The target was a polymer-forming cytoskeletal protein from Cupriavidus.

Target sequence: MSAIPYFSFLQAGFTVHGDIVSDHGLTCVGLVDGNIASTNGLVHIAKGSVVRGNVVGEHVVLDGTVEGEIRARSSVLLNGRVKGRVIYGGTIRLGEGADLEGATLSRAPILEYNETTRTDTAAHAETIS

Starting minibinder sequence: SKNLQLVKYIEEDKDGNKYKIFDFTFKGELFLRIKKSPKGELEYTHFDDTINTEVIIKGNRAKLSILKLDTGETDSIIFSLN

The two are predicted to dock like this:
């Protein structure tokens, strides 16, 4: 049975100015001046690709360069360069080619860390500022 | 601190590949294992969700910092990845 891929592709030669939001896997080969966020699947930043912003996903594979944060709910594989913080909920693997000079690798289990419960009374202070 | 400790050792699989293991304990309880392959790949396994970890890498040296969520205790250790 043939499989229909659930991945979107940003090909080489494309430049995106803005954010990319997806609900499935994404392979980025181009340049993104903005953020990438995916709710499901694998976000792959291919070799030669540059993201000048943050990458958020379930699973993140970095072969290119991310200038901002990587936040992965489950797993990260770092083979390329990340300049910012890497935050993950599950596992992380660092390939031999990873360039992590100055990067921070943080594991912070997300137990009920969400804003959907919105029980705070500080919302008043935020609207005044 | 004596509460945060690192034990390094070698594991060999049945094919003869030698992996360097970094076991981190806090008050005697294992919470983080870093497994380094012969090619230099690193795999992190976490055993205690009550401990937040942060690793900063500079060259061949790394600093592990922890925060024990239930007590607020912090600690750190500097170690070599080689």

All structures and effects on binding described here were predicted by computer, and none was measured.

## K58V in strand 5

The first mutant, K58V, was level with the starting design by the score. The binder's Lys58 only grazed the target's Glu101, and valine did the same. A lysine near a glutamate can look like a useful charge pair, but this one formed no salt bridge, which may be why removing the charge cost nothing. The starting sequence remained the working design.

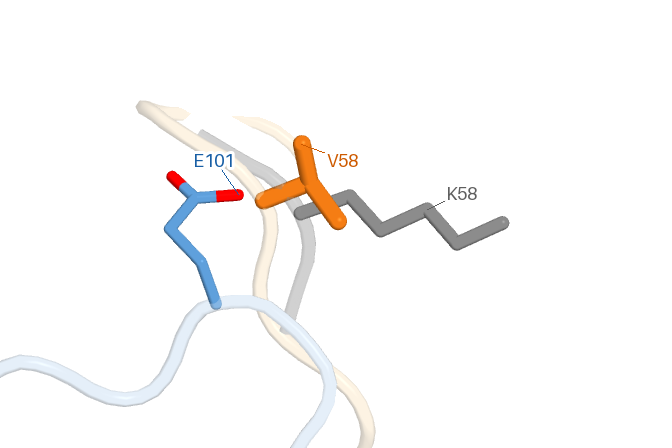
K58V beside the target's Glu101, with the old side chain in gray, the new one in orange and the target's residues in blue. Dashes in these pictures mark polar contacts in a single prediction; the description keeps to bonds found in a majority of the models.

## H46W in strand 4

H46W was inferior by the score and was dropped. The binder's His46 had hydrogen bonded to the target's Tyr88 while packing against both Tyr88 and Arg107. With tryptophan there, the complex could not be modelled with confidence, so no new contacts could be read from it. Histidine offers a compact ring that can donate or accept a hydrogen bond, and the larger indole may have been unable to fit the same space or reproduce that bond.

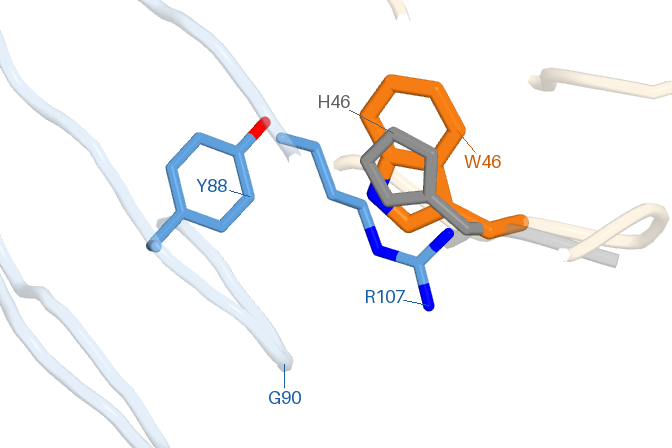
H46W with the target's Tyr88, Gly90 and Arg107.

## E54M in strand 5

Replacing the binder's Glu54 with methionine, E54M, left the score essentially unchanged. Glutamate had packed against the target's Thr104, and methionine kept that contact. Both side chains are unbranched near the backbone and flexible, so they can plausibly lie along a surface in similar ways. The negative charge appeared dispensable in this design, but with nothing gained, Glu54 stayed.

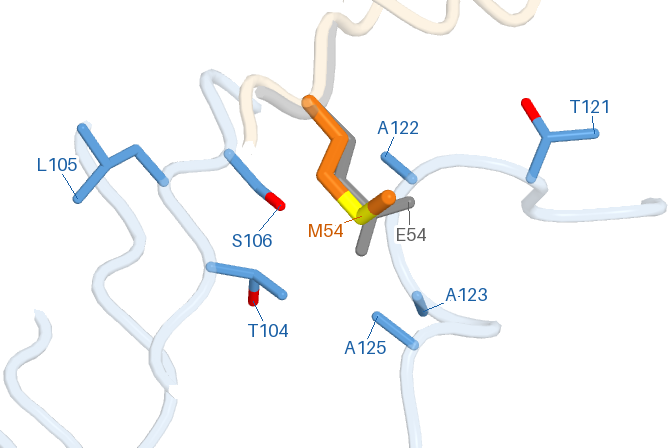
E54M near the target's Thr104, Leu105 and Ser106, with the old binder superimposed on the new pose.

## D48A in a loop

The D48A mutant was neither superior nor inferior by the score. Asp48, in the binder loop after strand 4, had made only glancing contact with the target's Arg107. Ala48 formed a hydrogen bond to that arginine through its backbone, a bond that needs no particular side chain. The salt bridge to Arg107 in the working design came from the binder's neighbouring Asp49, which may explain why this acid was expendable. The substitution was not kept.

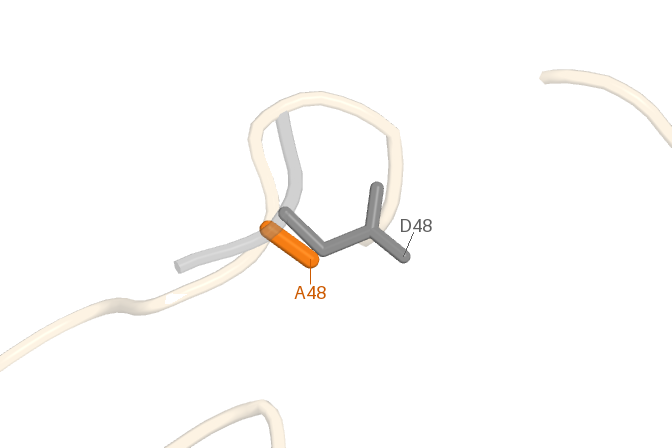
D48A, with no target residue close enough to be drawn.

## T53Y in strand 5

By the score, T53Y was inferior to the working design. The binder's Thr53 had paired with the target's Arg107 through backbone hydrogen bonding, and the tyrosine mutant gave no reliable pose. Such pairing does not use the side chain directly, but it holds that side chain close to its neighbours. A small polar residue may have suited the spot better than a large aromatic ring, although an uncertain model could not confirm this. Thr53 was retained.

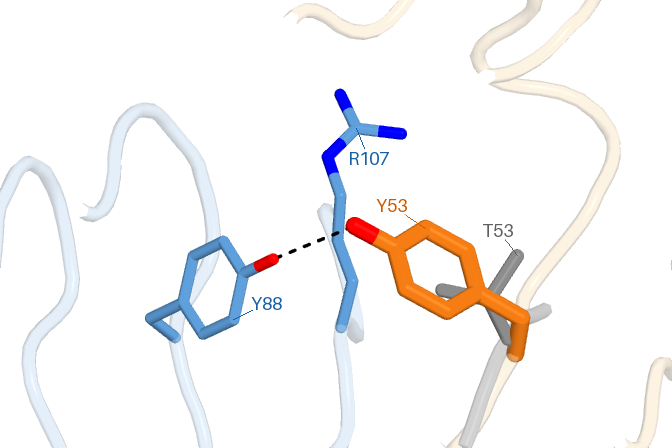
T53Y with the target's Tyr88 and Arg107.

## E54L in strand 5

E54L came out inferior by the score and was set aside. The binder's Glu54 had rested against the target's Thr104, whereas with leucine the binder could not be placed confidently. Loss of charge alone was an unlikely cause, since methionine had been tolerated. Leucine is shorter and forks into a blunt end, so it may have lacked the reach or flexibility to lie against the threonine.

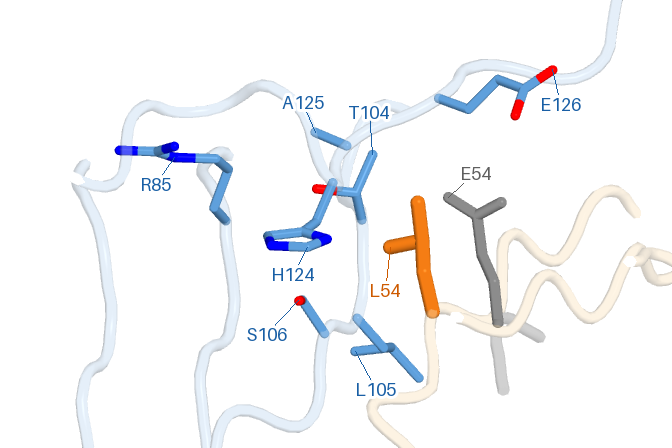
E54L with target residues including Arg85, Thr104, Leu105 and Ser106.

## Y44E in strand 4

The score barely moved with Y44E. The binder's Tyr44 had paired its backbone with the target's Ile92 and packed against Ile92 and Leu94. Glutamate still touched Ile92, but gave up the backbone pairing and the Leu94 contact while gaining a hydrogen bond to the target's Tyr88. The new polar contact may have offset those losses, leaving a different arrangement with no net advantage. The working design kept its tyrosine.

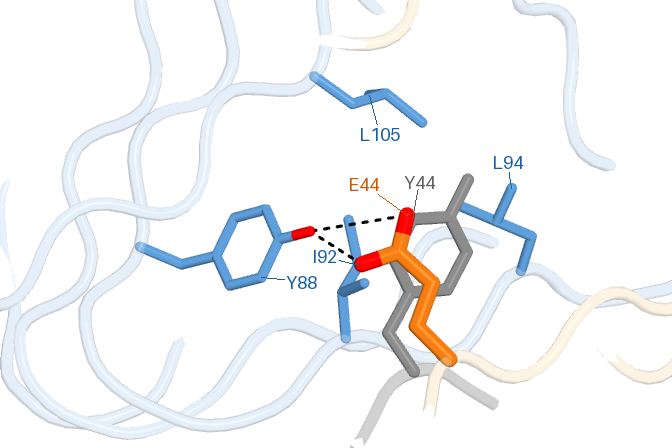
Y44E among the target's Tyr88, Ile92, Leu94 and Leu105.

## E54W in strand 5

Tryptophan at binder position 54, E54W, proved inferior by the score. Where glutamate had packed on the target's Thr104, the mutant yielded no trustworthy model of the complex. Taken with methionine and leucine, this suggested that the site accepted a slender, flexible chain more readily than a branched or broad hydrophobic one. Glu54 again stayed in place.

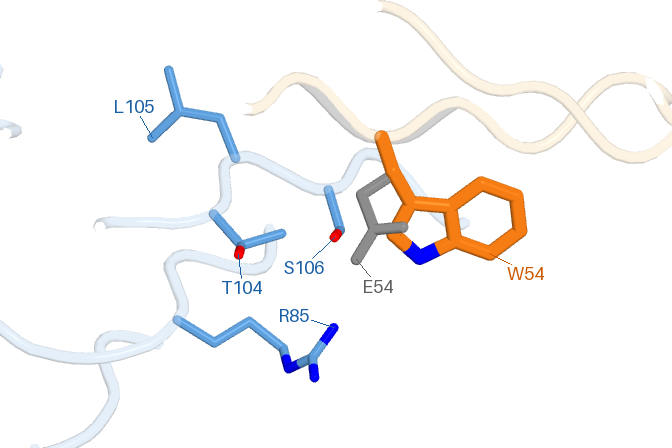
E54W near the target's Arg85, Thr104, Leu105 and Ser106, with the mutant superimposed on the earlier design's pose.

## V55T in strand 5

The V55T mutant was far superior by the score and became the working design. The binder's Val55 had formed backbone hydrogen bonding with the target's Leu105, and Thr55 did exactly the same. The two residues are nearly identical in shape, and both favor strands, with threonine carrying a hydroxyl in place of a methyl group. No new contact appeared at this position, so the contacts did not explain the large gain.

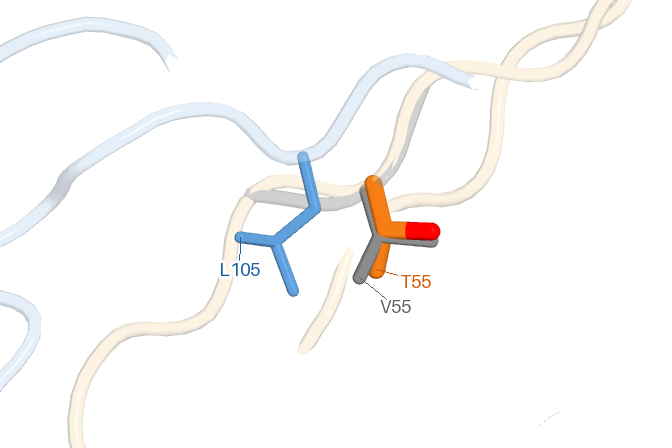
V55T beside the target's Leu105.

## L30K in strand 3

Made on the design now carrying Thr55, L30K was about even with it by the score. Neither the binder's Leu30 nor the lysine replacing it made any persistent contact with the target. Exchanging a hydrophobic residue for a charged one can matter for folding or solubility, but this position lay outside the interface and the predictions showed no clear preference. The substitution was not carried forward.

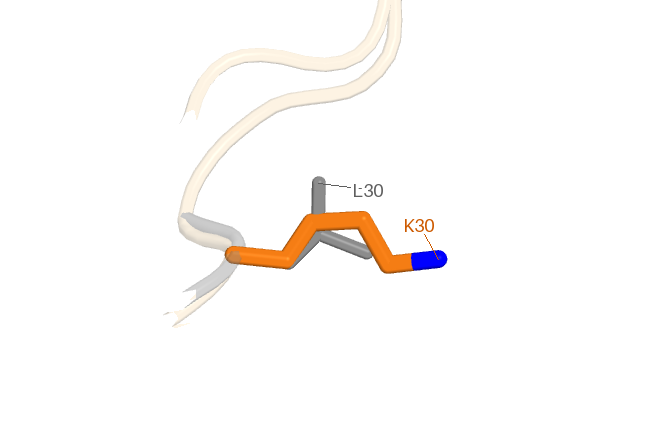
L30K with the old binder superimposed on the new pose and no target residue near enough to be drawn.

## E54R in strand 5

The charge reversal E54R was inferior by the score. In the current working design, the binder's Glu54 formed a salt bridge with the target's Arg85 as well as packing on Thr104. Arginine preserved the packing but brought its own positive charge close to Arg85. Trading attraction for repulsion was the likely cause. Neutral methionine had been tolerated in the earlier design, so avoiding a positive charge may have mattered more than having a negative one. Glu54 was kept.

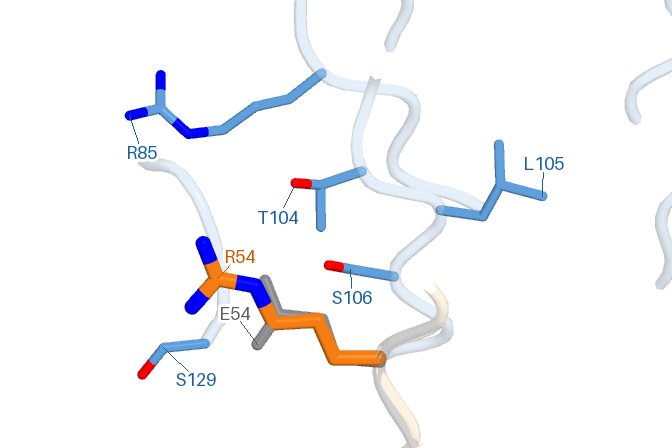
E54R with target residues including Arg85, Thr104, Leu105 and Ser106.

## T55M in strand 5

T55M roughly matched the working design by the score. Methionine maintained the backbone pairing that the binder's Thr55 had with the target's Leu105, and elsewhere the binder's Tyr44 picked up packing against the target's Leu94. Since methionine has no hydroxyl and a very different shape, the earlier gain was unlikely to depend on a hydrogen bond from the threonine side chain. Why valine fared so much worse remained unclear. Thr55 stayed.

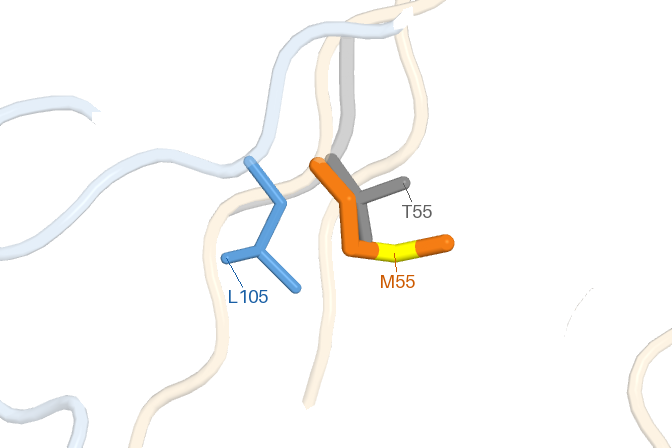
T55M beside the target's Leu105.

## K39I in a loop

With K39I, the score was much the same as before. Lys39, in the binder loop leading into strand 4, had packed against the target's Glu96, while the shorter isoleucine hardly reached it. As at position 58, the lysine had been near a glutamate without forming a salt bridge. This contact between loops seemed to contribute little, and the working design was left as it was.

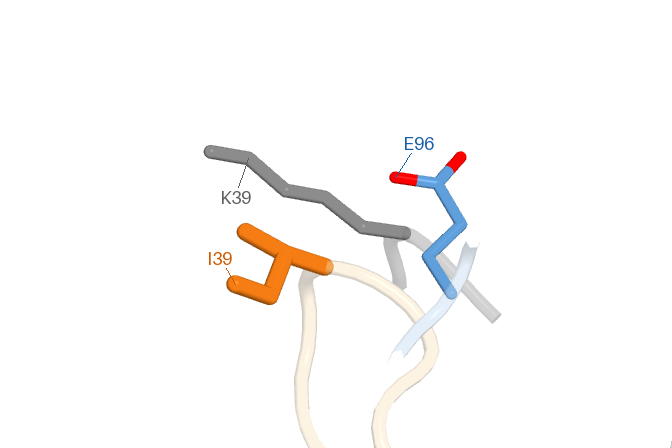
K39I near the target's Glu96.

## Y44F in strand 4

Y44F was superior by the score, and it joined V55T in the working design. The binder's Tyr44 had paired its backbone with the target's Ile92 and packed against that residue. Phenylalanine preserved both interactions and added a backbone hydrogen bond to the target's Thr91 as the binder shifted its pose.

Removing the hydroxyl may have let the ring settle differently against the isoleucine, bringing the backbone into position for the new bond. Glutamate had been tolerated here in the starting design, so the result suggested a better local fit rather than a strict need for a hydrophobic residue.

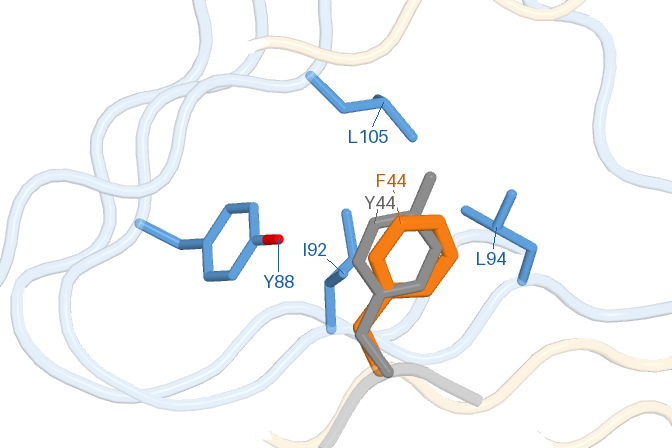
Y44F among the target's Tyr88, Ile92, Leu94 and Leu105.

## E41S in strand 4

Against the design carrying Phe44 and Thr55, E41S made no real difference to the score. The binder's Glu41 had packed on the target's Gly95, and serine did so too, while the binder's Lys39 gained packing against the target's Glu96. Glycine has no side chain, so a neighbour can approach its backbone closely, and apparently neither length nor charge was needed to do so. The substitution was not adopted.

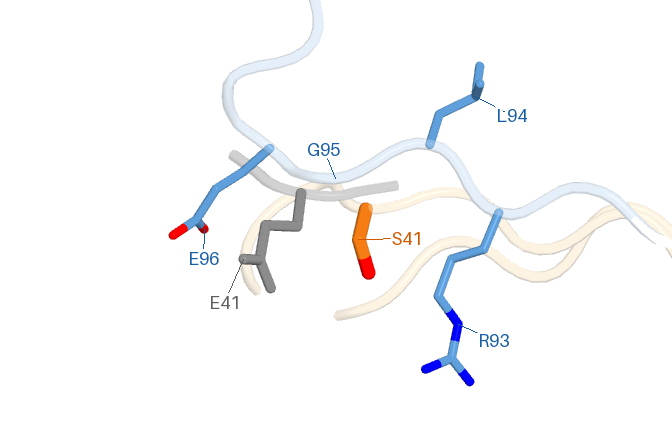
E41S with the target's Arg93, Leu94, Gly95 and Glu96.

## T53I in strand 5

The T53I mutant was inferior by the score and was discarded. Isoleucine kept the backbone pairing between binder position 53 and the target's Arg107, but the binder's Phe44 lost its backbone hydrogen bond to the target's Thr91. The larger side chain may have nudged the binder enough to disturb a contact on the other strand. Tyrosine and isoleucine both added bulk and hydrophobic surface, and either property could have been the problem.

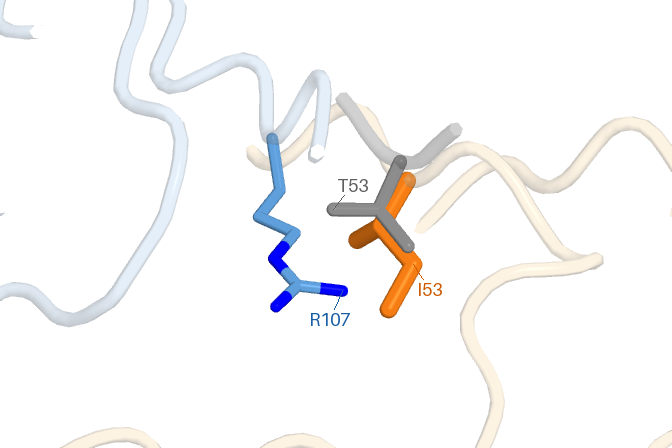
T53I beside the target's Arg107.

## What the predictions favor

The best design carried V55T and Y44F. It was far superior to the start by the score, and its interface was predicted with confidence.

Final sequence: SKNLQLVKYIEEDKDGNKYKIFDFTFKGELFLRIKKSPKGELEFTHFDDTINTETIIKGNRAKLSILKLDTGETDSIIFSLN

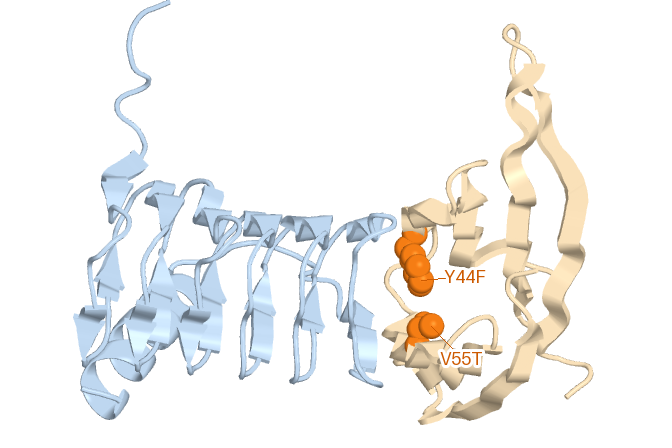
The whole final complex, with the target in pale blue, the binder in pale orange and the side chains that differ from the start as orange spheres.

The predictions favored a binder that paired its backbone with target strands. On binder strand 4, Leu42 paired with the target's Leu94, and Phe44 with Ile92. On strand 5, Thr53 paired with the target's Arg107, and Thr55 with Leu105. Around these, the binder's Asp49 formed a salt bridge with Arg107, while its Glu43, Asn52 and Ile56 packed on the target's Arg93, Ala108 and Thr104, respectively. Those supporting residues, like Leu42, were never varied.

Among the side chains tested, the models preferred phenylalanine to tyrosine at binder position 44, a compact hydrogen-bonding histidine at 46 beside the target's Tyr88, and a small polar threonine at 53. Position 54 suited a flexible chain without positive charge, such as glutamate or methionine, and 55 did well with threonine or methionine. Positions 30, 39, 41, 48 and 58 each accepted a quite different residue. The choices the predictions argued against were tryptophan at 46, larger and more hydrophobic residues at 53, valine at 55, and leucine, tryptophan or a positive charge at 54, next to the target's Arg85.